The target is a DUF2017 domain-containing protein from Ereboglobus.

Target sequence: MSRIEITLSLKIVAPLLDLLKATADELKTQLAVQLHPPANGDDAEMDEMWRDSLLSTQNEGVGVLLALFDGNFFETGVVTINAAESMQIIRACTALRLQMRLRQLADIPDETLEQGIGDFDALQPAARRALMAYMFLATLQELIIRHFEP

Starting nanobody sequence: QVQLVESGGGLVQAGGSLRLSCAASGFNPISAEMGWYRQAPGKEREFVAAIIWILGITYYADSVKGRFTISRDNAKNTVYLQMNSLKPEDTAVYYCAVRPSSVVRMGRGYLYWGQGTQVTVSS

Co-folded model of the target and the binder:
């Protein structure tokens, strides 16, 4: 298959989009994955060009992800993911999830994030919303991987 | 331990409807994916529909889109498959399945299966 259609609950997903957009705004000037430039001596201009290229790639992918939530999504709850965009969307989800771990989810131990939350309702409201967004992005990644990796 | 109990199968005429139920226990549903697979005689088990429990995200095999609807009841820990406009090729044993997953690694859990319920669609 060259594309998938996923039906989302507008009631659950639409409130998460503000956090996704705010996180994307943070990523306009910040790499989610900290990478060190290749060892190239004292070439600060090359290092800056390298970082700018990585930022451009990251944020192009975040734009593709956010574009899924168009007028059709707000009318029907349906998003469509094309095979050509699948890896960009997976990487964008990773970038947003990493940024959320640094911000809203910073106080939740990695072990808890990996095993699932035993007491979801005990979390502060901001942490609950961030965890929902985090889970949503992880779900999109899994659905893409499962669908396009037979 | 994970337990899945299906019900609602039976014999129905083509064009008719059935509603399958799957009562679930023994896992945390928050990050779980639950769904339905089916296996016709002599064929491999195939995906039908799934729901990501807490997010309410649903998706379907192309062969059932528009005819089948998956849903959940949080109070009963139960997943339903509403099957409309049934065709003879929908005849199969239908299995409830769950993929429990961590929040960080959603989709990495093992699938657990129910015992299956027979659906037979006569022409």
């Amino acid at each position: 298959m060259s594309r998938i259609e996923i039906t989302l609950s507008l009631k659950i997903v639409a409130p998460l989009l503000d956090l996704l957009k705010a996180t994307a705004d943070e990523l306009k000037t910040q790499l989610a994955v900290q990478l060190h430039p290749p060892a190239n001596g004292d070439d600060a201009e090359m290092d800056e060009m390298w970082r700018d290229s990585l930022l451009s790639t990251q944020n192009e992918g975040v734009g593709v992800l956010l574009a899924l939530f168009d007028g059709n999504f707000f009318e029907t709850g349906v998003v469509t993911i094309n095979a050509a965009e699948s890896m960009q969307i997976i990487r964008a989800c990773t970038a947003l999830r990493l940024q959320m771990r640094l911000r809203q989810l910073a106080d939740i131990p990695d072990e808890t994030l990996e095993q699932g939350i035993g007491d979801f309702d005990a979390l502060q409201p901001a942490a609950r919303r961030a965890l929902m967004a985090y889970m949503f992005l992880a779900t999109l990644q899994e659905l893409i991987i499962r669908h396009f990796e037979p | 331990q994970v337990q899945l109990v299906e019900s609602g199968g039976g014999l129905v005429q083509a064009g008719g409807s059935l509603r399958l139920s799957c009562a679930a226990s023994g896992f945390n549903p928050i990050s779980a994916e639950m769904g339905w697979y089916r296996q016709a005689p002599g064929k491999e088990r195939e995906f039908v529909a799934a729901i990501i429990w807490i997010l309410g995200i649903t998706y379907y095999a192309d062969s059932v889109k528009g005819r089948f609807t998956i849903s959940r009841d949080n109070a009963k820990n139960t997943v339903y498959l509403q099957m409309n406009s049934l065709k003879p090729e929908d005849t199969a044993v239908y299995y409830c399945a769950v993929r429990p997953s961590s929040v960080v690694r959603m989709g990495r859990g093992y699938l657990y299966w129910g015992q299956g319920t027979q659906v037979t669609v006569s022409s």

All structures and binding changes here are computational predictions, unconfirmed by measurement.

What does I52L, in the binder's CDR2 loop, do to the starting design?

Prediction: The modelled interaction gets weaker. I52 rests against target T139, whereas the leucine candidate cannot be placed reliably. The two side chains are equal in size, so the position of the branch may matter. The starting sequence remains the working design.

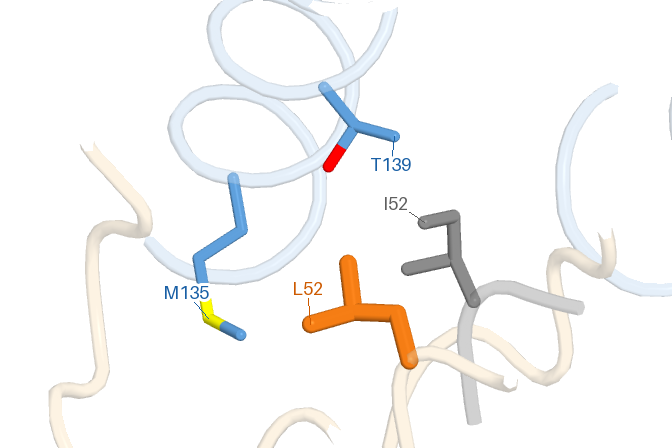
I52L near target M135 and T139, with the old side chain gray, the new one orange and target residues blue. In every panel, a dashed line is a polar contact in that particular model; the text goes by what most predictions agree on, which may be fewer bonds.

How does E33T+L55F+Y59R, spanning CDR1 and CDR2, fare?

Prediction: It is expected to hurt badly. E33 forms a salt bridge with target R146, Y59 hydrogen-bonds to that same arginine, and L55 lies against target M132, M135 and F136. The candidate has no dependable pose. Removing an acid and adding a positive charge near R146 could be unfavorable, as could the bulkier phenylalanine.

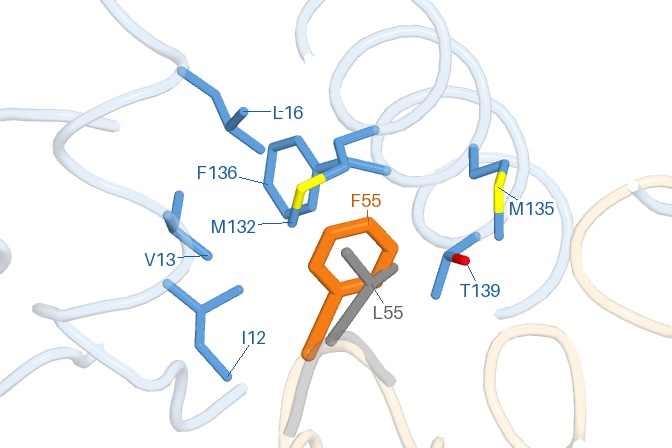
L55F among target I12, V13, L16, M132, M135, F136 and T139.

What happens with V103P in CDR3?

Prediction: There is a large predicted gain, and this becomes the working design. Valine touches target Y134 and M135; proline keeps M135 and trades Y134 for L113 and L131. Binder I54 also reaches target M135, and the G107 backbone hydrogen-bonds to target R146, though I57 leaves target T139. The proline ring may both fit this hydrophobic patch and steady the loop.

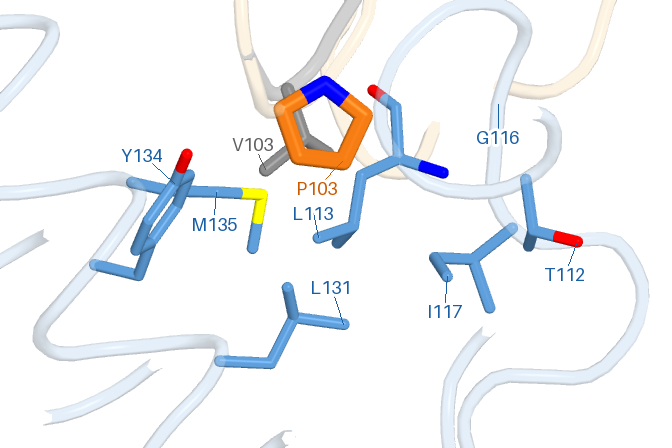
V103P with nearby target residues, including L113, L131, Y134 and M135.

Does I30V+I57P+R108K, one replacement in each CDR, help or hurt?

Prediction: It is predicted to impair binding severely. In the working design, I30 meets target F120 and M135, I57 meets target L8 and F136, and R108 meets target E142. The new contacts are uncertain. Proline may distort the CDR2 backbone, but its effect cannot be separated from the others.

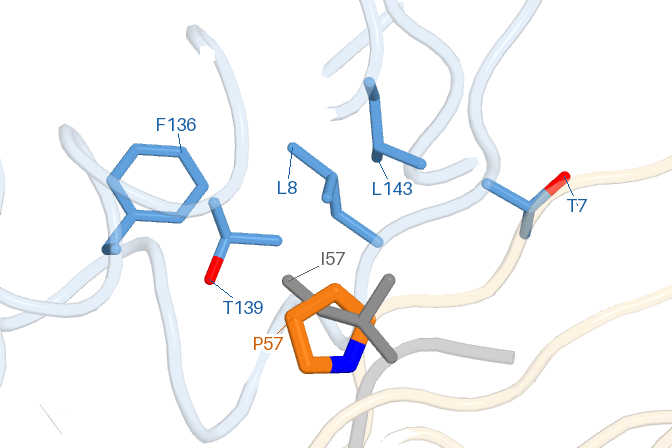
I57P beside target T7, L8, F136, T139 and L143.

How does E33D+I52V+P103L compare with the working design?

Prediction: It is far inferior by the score, with no trustworthy placement. Aspartate shortens the acid that pairs with target R146, valine trims the side chain against target T139, and leucine removes the ring lying against target L113, L131 and M135. Any of these could contribute.

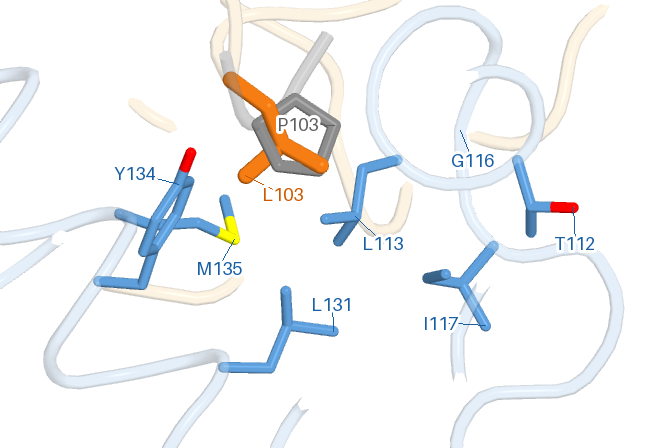
P103L near target L113, I117, L131, Y134 and M135.

What follows from R108S alone, in CDR3?

Prediction: The result is a predicted loss. Arginine lies against target E142, while serine makes no lasting contact. A long, positive side chain plausibly suits that acidic neighbor better in this version of the loop.

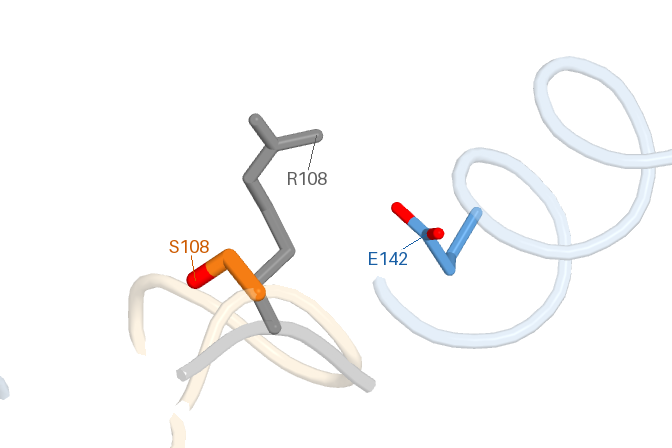
R108S and target E142.

What is the effect of S31E+R99Y+M106L, in CDR1 and CDR3?

Prediction: The modelled interaction gets much weaker. S31 only grazes target M135, whereas E31 hydrogen-bonds to the backbone of target G118. Y99 removes a positive charge near target R146 but finds no steady partner. Residue 106 moves from target M135, A138 and T139 to E142, L143 and R146. Meanwhile, the binder loses its E33 salt bridge and the hydrogen bond from N28 to target I117, which may outweigh the new contacts.

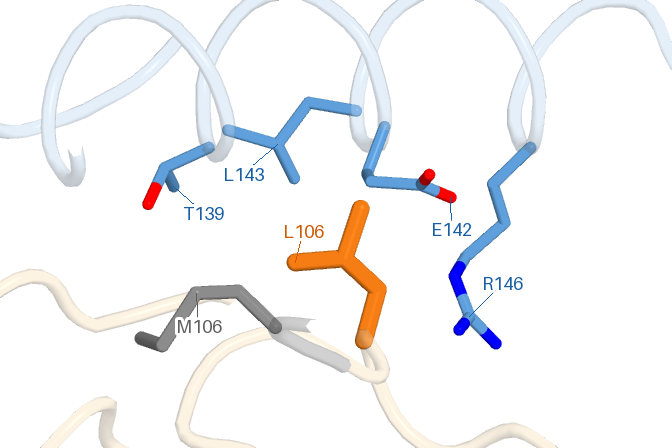
M106L with target T139, E142, L143 and R146, the old binder overlaid on the new pose.

How does the CDR3 candidate P103Y+V104I+M106I perform?

Prediction: A large loss is predicted, and the pose is unresolved. The original residues form a closely fitted stretch, with the V104 backbone hydrogen-bonding to target R97 and L113. Tyrosine may be too bulky for the proline's site, although this candidate does not isolate its effect.

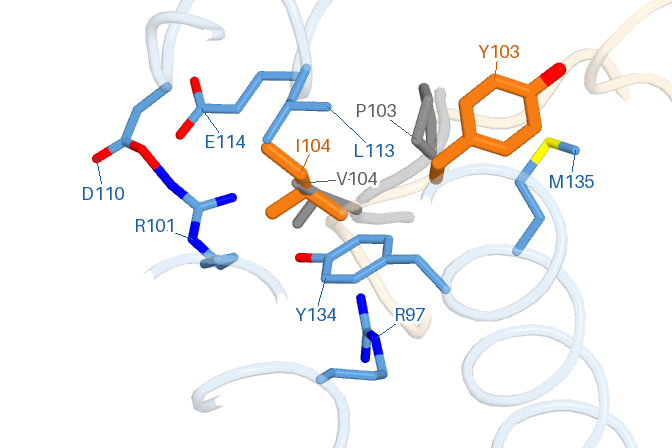
P103Y+V104I near target R97, L113, E114, Y134 and M135.

What about S102Y, also in CDR3?

Prediction: It is expected to hurt greatly. Serine sits against target E114 and Q115 and hydrogen-bonds to the E114 backbone. Tyrosine instead lies by target M135, A138 and E142, with a backbone bond to target R97. The pose shifts, and binder I30, L55 and I57 lose contacts, suggesting that the serine's site cannot hold a large ring.

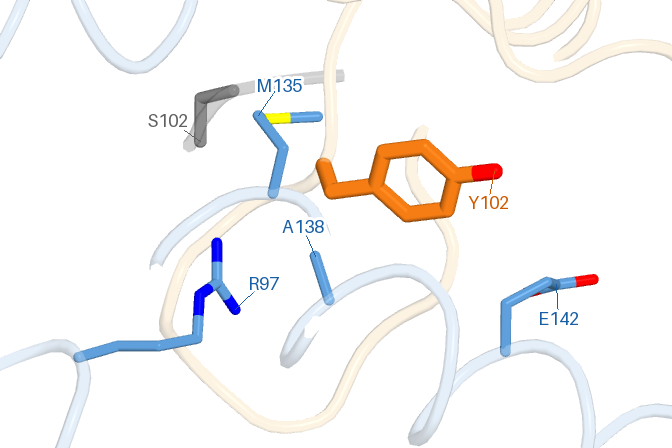
S102Y with target R97, M135, A138 and E142, the old binder overlaid on the new pose.

Which way does G56L+I57M+V104I, in CDR2 and CDR3, move the design?

Prediction: It is predicted to improve binding, and all three replacements enter the working design. G56 scarcely reaches target I12, while leucine covers both S9 and I12. M57 retains target L8 and F136 and adds I6, T139 and L140. I104 keeps valine's contacts. Binder T58 regains a backbone hydrogen bond with target T7, though I54 and L55 lose target M135. Fuller hydrophobic packing by CDR2 is a likely explanation, but no single replacement can take the credit.

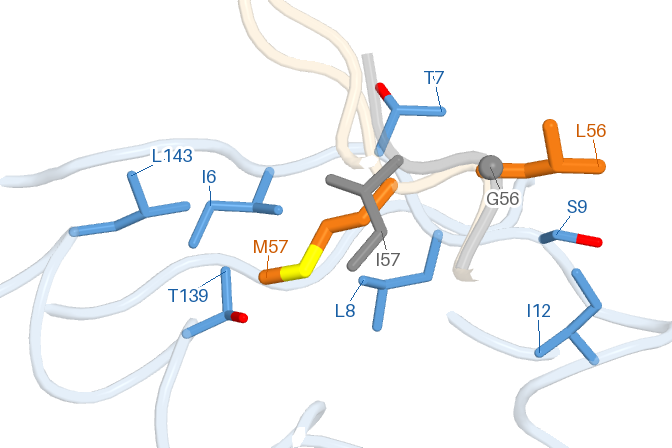
G56L+I57M beside target I6, T7, L8, S9, I12, T139 and L143.

What does L55V+Y59K+S102F do?

Prediction: The modelled interaction weakens sharply, and no reliable arrangement emerges. Valine shortens a side chain touching target F136, lysine puts a positive charge where tyrosine meets target L143 and R146, and phenylalanine removes the hydroxyl bonded to the backbone of target L113 and E114. Each is a plausible cost.

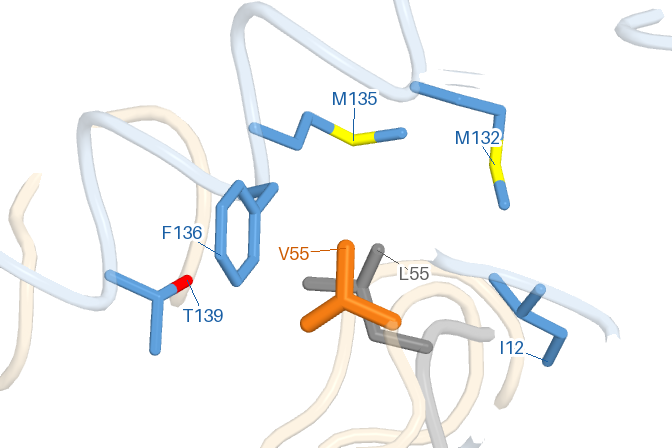
L55V, overlaid on the earlier pose, with target I12, M132, M135, F136 and T139.

How do the consecutive replacements S102A+P103V+I104Q fare?

Prediction: They bring a large predicted loss. V103 still finds hydrophobic partners, including target L113 and M135, but its neighbors lose their hydrogen bonds to target R97, L113 and E114. A102 only brushes target T139, and Q104 target E142. This stretch of CDR3 appears to lose its anchoring.

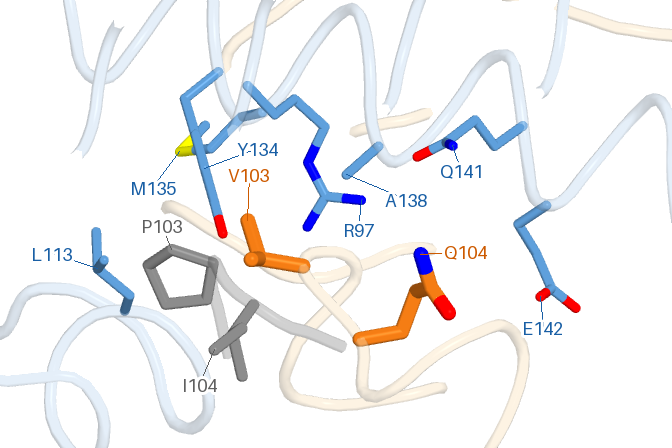
P103V+I104Q near target R97, L113, Y134, M135, A138 and E142.

What comes of L55I in CDR2?

Prediction: The candidate is far inferior by the score. Isoleucine keeps leucine's contact with target F136 and adds I12, so the contacts do not explain the result.

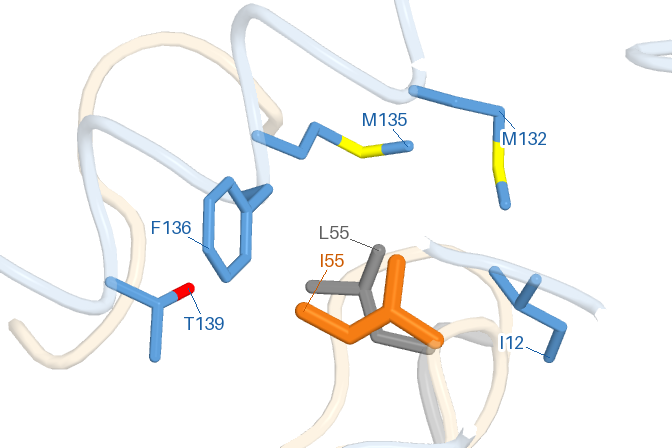
L55I among target I12, M132, M135, F136 and T139.

How does the design respond to S31T in CDR1?

Prediction: Modelled binding is essentially unchanged, and the working design stays as it is. Both serine and threonine merely skim target M135. Binder I54 gains target F120 and P103 gains target I117, while I30 loses target M135.

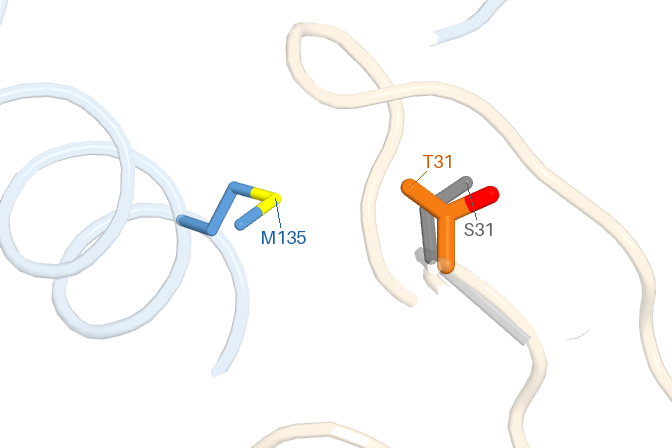
S31T and target M135.

How does P103W, in CDR3, affect the interaction?

Prediction: The modelled interaction gets far weaker. Proline nestles against target L113, L131 and M135, whereas tryptophan lies along M135, A138 and T139. Binder S102 loses its hydrogen bonds to the backbone of target L113 and E114, and binder I30 loses target M135. The double ring is probably too large for the proline's site and displaces its neighbor too.

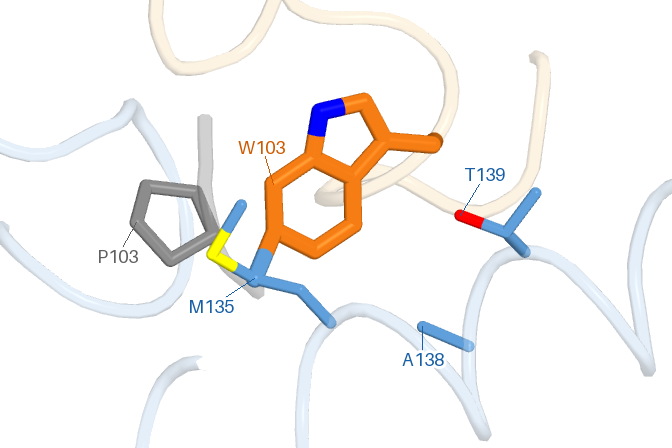
P103W with target M135, A138 and T139, the old binder overlaid on the new pose.

What does N28Y, in CDR1, bring?

Prediction: It is predicted to impair binding strongly. Asparagine hydrogen-bonds to the backbone of target I117, while tyrosine has no stable contact. Binder S102, P103 and M106 also lose contacts, so this small polar anchor may help seat CDR3 as well.

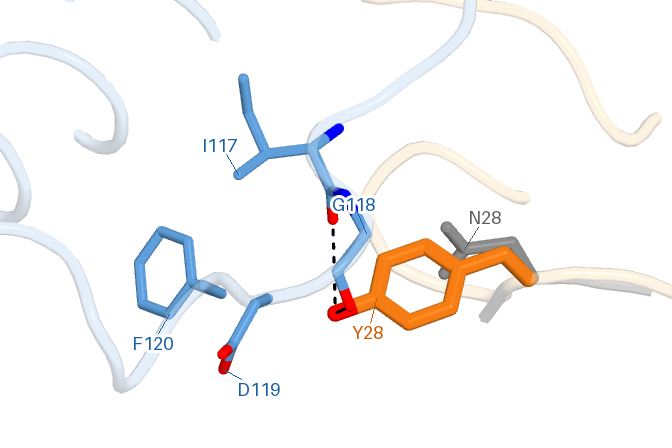
N28Y beside target I117, G118, D119 and F120.

Where does S31T+P100I+R108S, in CDR1 and CDR3, leave the design?

Prediction: The modelled interaction gets stronger, and all three replacements are kept. Residue 31 still skims target M135, residue 100 has no lasting partner on the target before or after, and S108 largely gives up target E142. Binder P103 gains target I117, while M57 loses target L140. These contacts offer no clear explanation. S31T alone is neutral and R108S alone is unfavorable in an earlier design, so P100I may act through loop shape, but it is never tested separately.

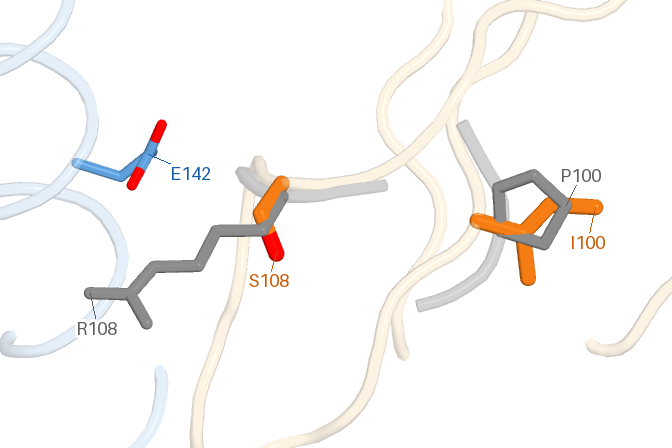
P100I+R108S with target E142.

The best design overall carries S31T+G56L+I57M+P100I+V103P+V104I+R108S. It has a confidently modelled interface and is predicted to bind far better than the start.

Final sequence: QVQLVESGGGLVQAGGSLRLSCAASGFNPITAEMGWYRQAPGKEREFVAAIIWILLMTYYADSVKGRFTISRDNAKNTVYLQMNSLKPEDTAVYYCAVRISSPIRMGSGYLYWGQGTQVTVSS

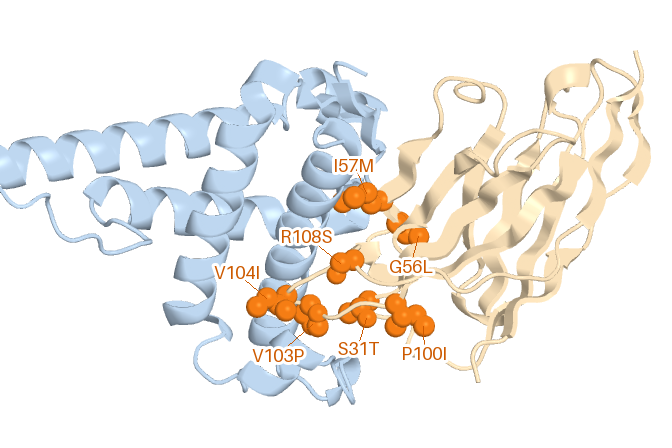
The whole final complex, with the target pale blue, the binder pale orange and side chains that differ from the start as orange spheres.

For this target, the predictions favor a fitted hydrophobic surface held by polar anchors. Binder I30, I52, I54, L55 and M106 cover target F120 and the helical face from M132 to T139. L56 and M57 extend that cover toward target I6, L8 and I12, beside the backbone bond from T58 to target T7. In CDR3, the preference is for a small hydrogen-bonding serine at 102, proline at 103, and valine or isoleucine at 104, whose backbone engages target R97 and L113. The favored designs also keep N28 bonded to target I117, and E33 and Y59 paired with target R146.

The predictions argue against aromatic rings at binder positions 28, 102 and 103, and against swapping leucine and isoleucine at 52 or 55. Disturbing the partners of target R146 also looks risky, although that evidence comes only from combined replacements.